Minibinder variants against an arthropod DUF4505 protein

The target is a DUF4505 domain-containing protein from Arthropoda.

Target sequence: MVVLRHAHIAPPSAFDYQKKFLEFFFRRLRRNETGKYEAEFPFVSPCGREMNFVRCDDLPFVFTHVVQSPQEEAKPSDSKGFLLHNHAGDLLKVEFTPEHLCMPAGTGRVYHPAPERAGGVGLVRSLLAIELSKHFTFSDDSERSPPTHFDWNGTRYELTNTLLPIISQVSSWSDTDQL

Starting binder sequence: NENEVYDFALEQRRMKAGEDPEDAMIYSLKYVEKEKMTIIERSVRTGKTKLLSKEEILELIKEIIQ

Predicted structure:
């Protein structure tokens, strides 16, 4: 558990360079619309004069932590928090929308909206998914149906499941490139 | 095949504009919480693989972000 902030106190360490790389790489992550290698590599991350063609088992946009803003008196109803992604600290984050968490039946994997240019959906990493899944409410047939509600910060959200069609589409990309 | 737990894993094919496609390298990256990153480099031309050392990972990362 790291308490220190690394900004400008000491020369960058190997850990600082890894964090900078993750921020640099995943900030530029987007769907592969280049016309090259689209069948094998559904995503890209442009890096200067180089193109990184990206594939993975599920999705490369991965939510790693849920956090509350230090200024929790967010102006309207944004007291729900943020999701940090791809281990880049607070440099890569999206607004947490608990009602849009999605666990398709049968897999136990949990998903959340991501920027549309990156495919519109991100994967919640396994350890975070286990923690968040304690807040789901399931019907009696949890193996055949997604959960129905999610409890967060004293509020019970009815789950929308609007990501289910999107997950089916991007999961066909992952299924075709098993290495 | 691996029993190791990781937060995410991906493969990337790095290419420069105008590069011969067979000179490209494929990097298989795994990240585990608390700074445990591993990278396996594979040559497209030869198929040979190499597990990068901590120092080689750092050099690669510095090259990419600069």

None of these binders was made or assayed; all structures and binding effects are predictions.

Trial 1 makes the binder mutation E11→L, and the variant, modelled with the target, is seemingly a far weaker binder. E11, on the binder's first strand, pairs its backbone with target R55 and forms a salt bridge to it. Leucine cannot supply the charge, which may be why no reliable complex emerges. The starting design remains the parent sequence, the best so far and the basis of the next trial.

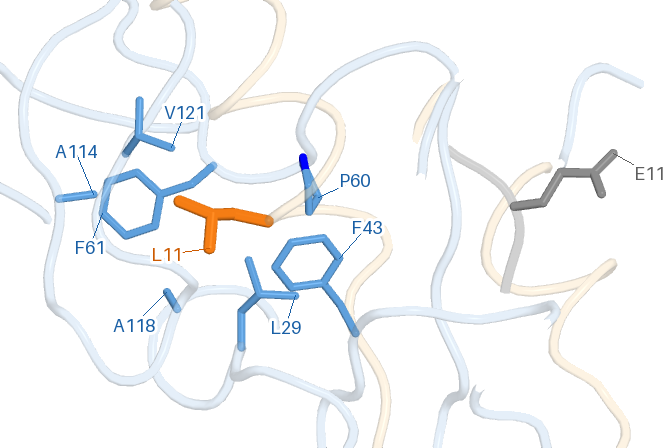
E11→L overlaid on the parent pose near target F43, P60 and F61, with the old side chain gray, the new one orange and target residues blue. Here and below, any dashes link polar atoms that lie close in one sampled model; the description keeps to bonds found in a majority of the models.

In trial 2, with M15→E included, the binder is predicted to outbind the parent sequence. M15 lies against target F53. Glutamate keeps the backbone bond to target M51 while adding a salt bridge to target K36 and a hydrogen bond to target Y37, so an acid appears to suit this polar spot. The mutation is carried forward.

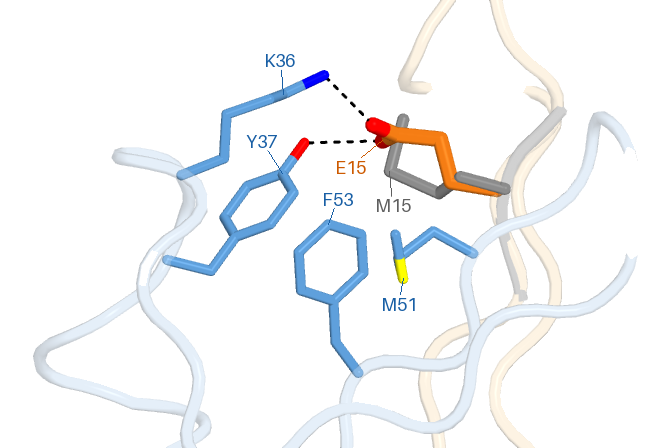
M15→E beside target K36, Y37, M51 and F53.

Trial 3 combines L10→E, K16→R and E33→T, which seem to hurt predicted binding badly. In the parent sequence, L10 rests on target F26 and V54, while K16 and E33 form salt bridges with target E50 and R125. The variant cannot be placed with confidence and is dropped. A charge on the hydrophobic patch is a plausible cause, though no mutation is isolated.

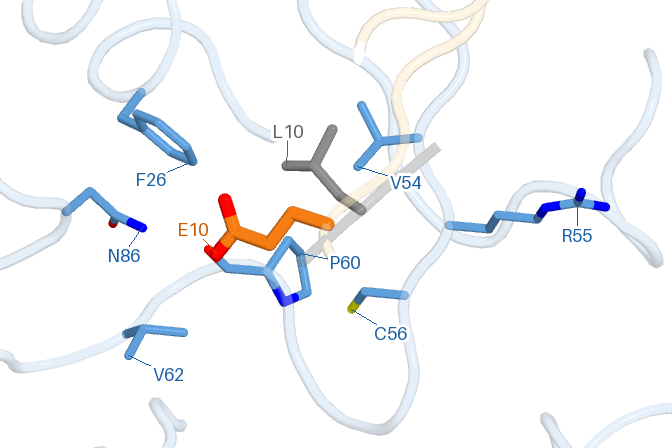
L10→E with target F26, V54 and C56.

The trial 4 variant, carrying F8→I, Y31→V and I61→F, is modelled as a much weaker binder and is set aside. Binder F8 and Y31 both touch target L22 and H87, and I61, on the binder's helix, meets target Y17, Q18 and F21. Reshaping these side chains together may spoil the fit, but the pose is too uncertain to show how.

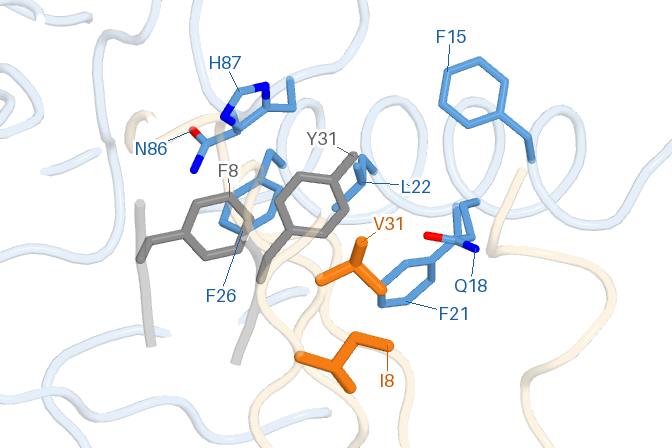
F8→I and Y31→V overlaid on the parent pose near target L22, F26 and H87.

With E33→R and M37→A, the trial 5 binder is expected to fall far short of the parent sequence. Arginine would put a positive charge beside target R125, and alanine would give up most of methionine's reach toward target Q18, F21 and L22. Either could explain the lack of a dependable pose, and neither is kept.

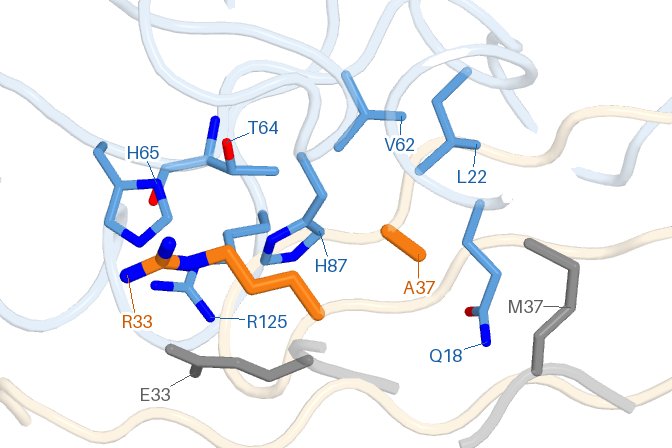
M37→A and E33→R overlaid on the parent pose near target Q18, L22, H87 and R125.

Trial 6 pairs F8→I with V32→N, and the change seems to help predicted binding greatly. Binder I8 retains target F26 and N86 but lets go of target L22, V62 and H87. Binder position 32 has no lasting contact before or after, while binder M37 gains a backbone hydrogen bond to target Q18. Isoleucine's preference for strands may contribute, but the contacts do not explain so large a gain. Both mutations join the parent sequence.

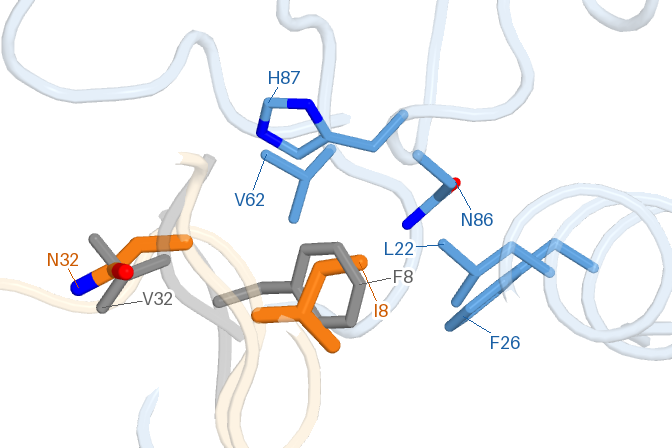
F8→I and V32→N with target L22, F26, V62, N86 and H87.

In trial 7, the K16→L and K62→Y variant is seemingly a far weaker binder when modelled. Binder L16 still touches target E50 and adds target R49, and Y62 stays on target Y17, but binder M37 loses its hydrogen bond to target Q18. Removing positive charge near target E50 may matter, though these modest changes leave the size of the loss unexplained. Both lysines stay.

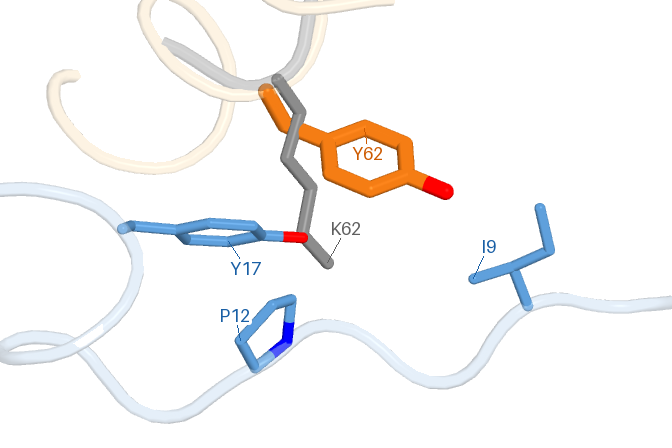
K62→Y with target I9, P12 and Y17.

When trial 8 introduces L10→S, M37→Q and K62→W, the binder is predicted to trail the parent sequence by a wide margin. No convincing complex forms, and the set is discarded. Polar side chains probably serve poorly where L10 covers target F26 and V54 and M37 covers target F21 and L22. A bulky tryptophan beside target Y17 could also interfere.

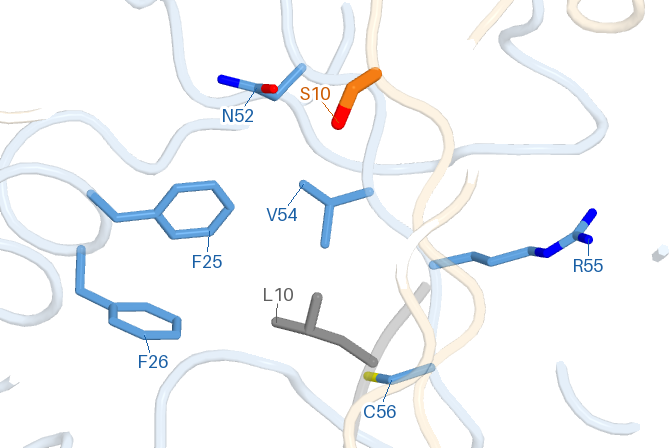
L10→S overlaid on the parent pose near target F25, F26 and V54.

The mutations of trial 9, D7→W, E15→W and I65→L, seem to damage predicted binding severely. The binder shifts, with W7 meeting target R55 and W15 meeting target R49. Salt bridges to target R125 and K36 disappear, as does backbone pairing with target M51 and R49. Since L65 keeps isoleucine's contacts, the tryptophans are the likelier cause. None is retained.

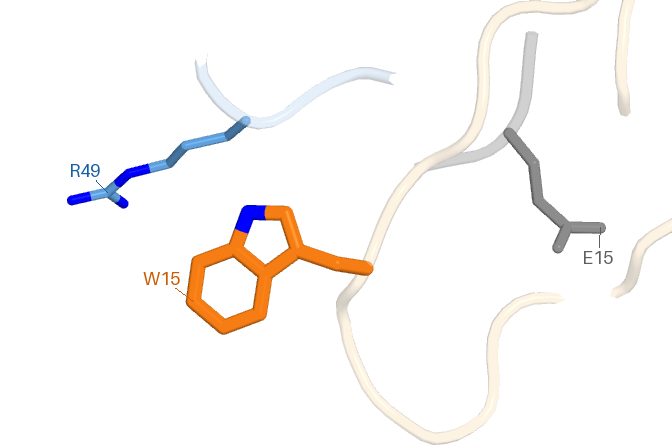
E15→W near target R49, with the old binder overlaid on the new pose.

Trial 10 gives a Y31→M and K62→L variant that, as modelled, is seemingly no different as a binder. Binder M31 keeps target L22 and H87 and adds target Q18, while L62 still lies on target Y17. Nearby, binder E35 takes over contacts with target Q18 and H87 from other binder residues. Gains and losses apparently balance, and the parent sequence stands.

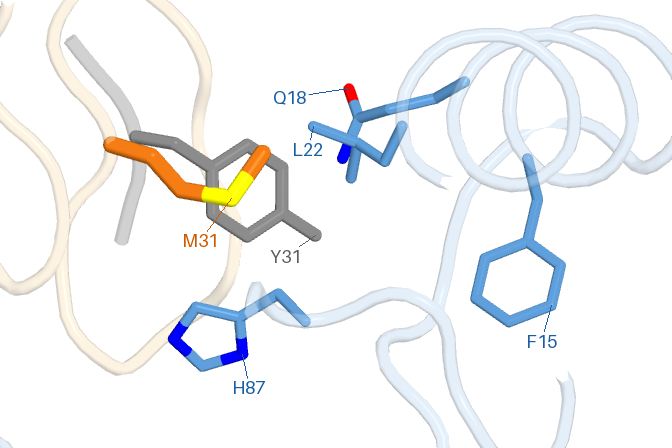
Y31→M with target F15, Q18, L22 and H87.

With Y31→M alone, in trial 11, the binder is expected to track the parent sequence closely. Methionine again touches target Q18, L22 and H87, suggesting that the aromatic ring is dispensable and that K62→L has little effect in trial 10. The mutation is not adopted.

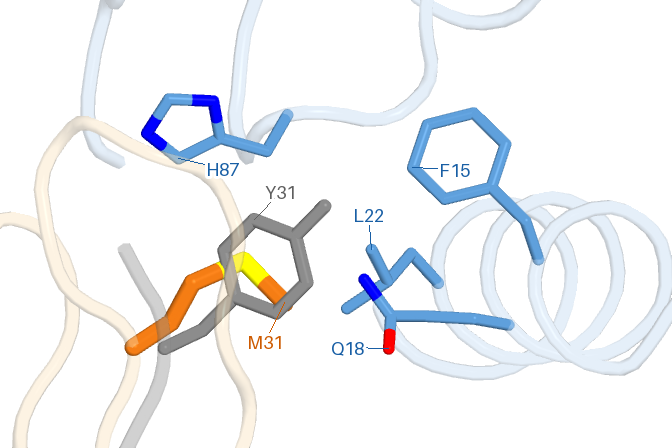
Y31→M beside target F15, Q18, L22 and H87.

In trial 12, the binder's K36→A change seems to hurt predicted binding. This third-strand lysine leans on target F15, whereas alanine only grazes target Q18. Binder I8 also slips from target F26, and L10 from target V54, so the cost may come from leaving F15 uncovered and disturbing packing elsewhere. The parent sequence is unchanged.

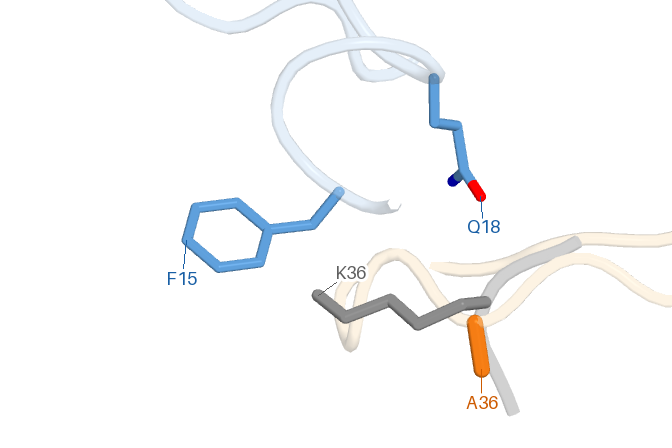
Binder K36→A with target F15 and Q18.

Trial 13 combines Q12→F, Y31→V and K36→E, and the modelled variant is seemingly a stronger binder. Binder F12 keeps target F25 and N52 and reaches target V54, a largely hydrophobic site that should suit a ring. Binder V31 holds only target H87, and binder E33 moves to target L127. E36 makes no persistent contact, but neighbouring E35 now covers target F15 and hydrogen-bonds to target Q18, perhaps compensating.

All three mutations are carried forward, and their shares of the gain cannot be separated. With F8→I and Y31→V now both accepted, I61→F becomes the main suspect in trial 4, although the surrounding sequence differs.

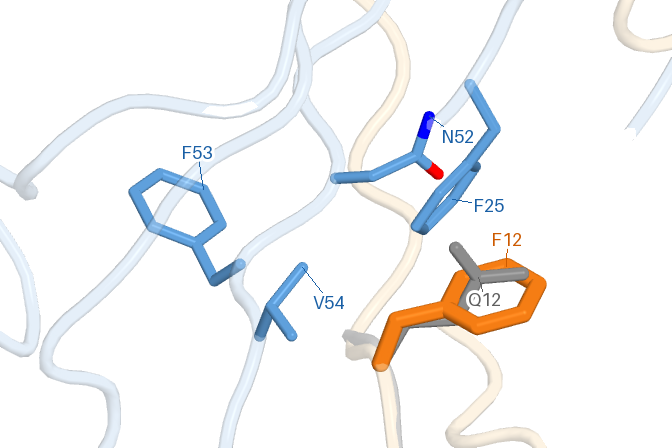
Q12→F with target F25, N52, F53 and V54.

Carrying R13→S, E15→Y and I65→W, the trial 14 binder is predicted to underperform the parent sequence. S13 and Y15 preserve backbone pairing with target F53 and M51, but lose the hydrogen bonds to target Y37 and the salt bridge to target K36. W65 touches only target F24, where isoleucine also reaches target Y17, K20 and F21. Both polar bonding and helix packing appear to suffer, and the set is dropped.

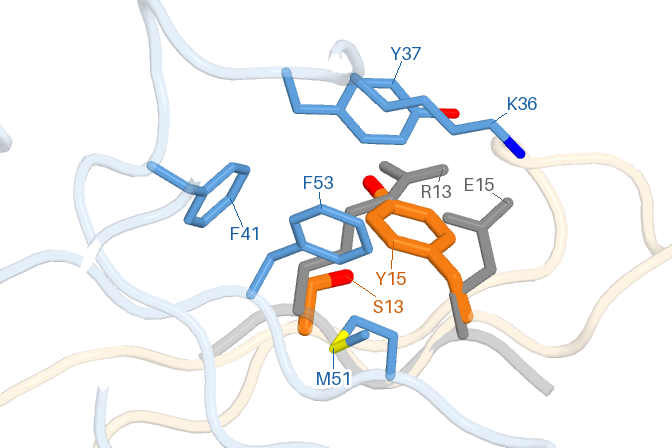
E15→Y and R13→S with target K36, Y37, F41, M51 and F53.

The E35→G change of trial 15 seems to do nothing to predicted binding. Glycine gives up packing against target F15 and H87 but keeps the backbone hydrogen bond to target Q18, and binder N32 gains one to target H87. Covering target F15 therefore looks optional, which makes the wider packing changes a better explanation for trial 12. The parent sequence keeps E35.

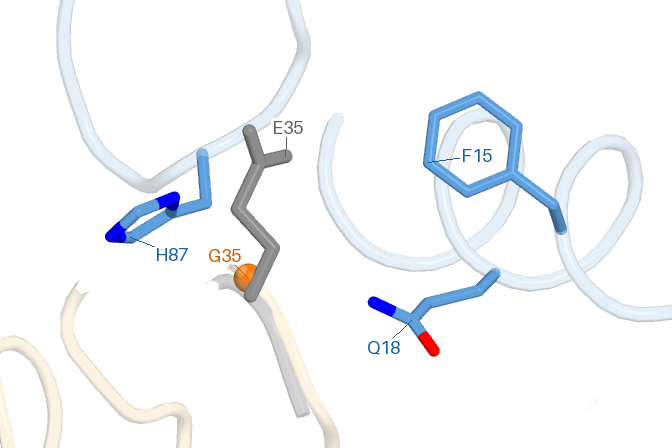
E35→G with target F15, Q18 and H87.

With R13→A and E33→K, in trial 16, the binder is expected to fall far behind the parent sequence. Alanine removes a long side chain that hydrogen-bonds to target Y37 and lies across target F41 and F53. Lysine reverses the charge of a loop residue touching target L127. Either may account for the absence of a trustworthy pose, and both are rejected.

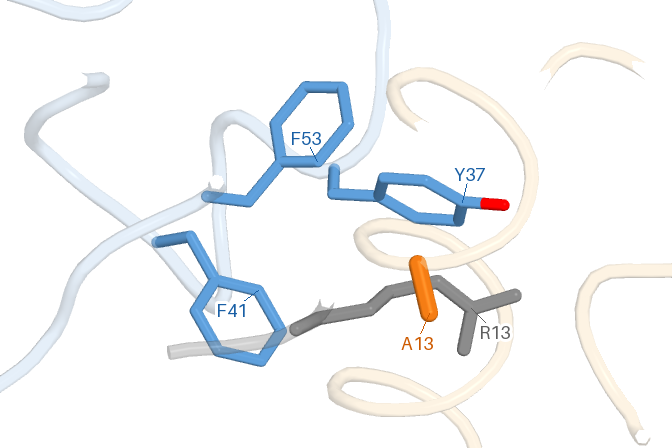
R13→A overlaid on the parent pose near target Y37, F41 and F53.

The best design overall comes from trial 13 and is predicted to bind far better than the start. It carries F8→I, Q12→F, M15→E, Y31→V, V32→N and K36→E.

Final binder sequence: NENEVYDIALEFRREKAGEDPEDAMIYSLKVNEKEEMTIIERSVRTGKTKLLSKEEILELIKEIIQ

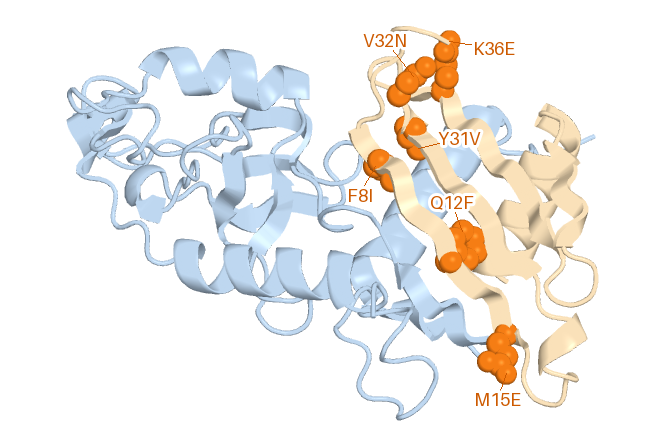
The final complex, with the target pale blue, the binder pale orange and side chains that differ from the start as orange spheres.

Against this target, the predictions favor a binder whose first strand pairs with the backbone of target M51, F53 and R55. Along that strand, they favor acids at binder positions 7, 11 and 15, facing target R125, R55 and K36, with single mutations supporting 11 and 15. They also favor arginine at 13 against target Y37, and hydrophobic side chains at 8, 10 and 12 over target F25, F26 and V54. Binder M37, I61 and I65 supply medium-sized nonpolar groups around target F21.

Binder positions 31 and 35 appear tolerant. The predictions disfavor removing the charge at binder position 11 and placing alanine at 36. On the less certain evidence of combined mutations, they also disfavor polar residues at 10, short ones at 13, positive charge at 33, small or polar ones at 37, and bulky aromatics at 7, 15, 61, 62 and 65.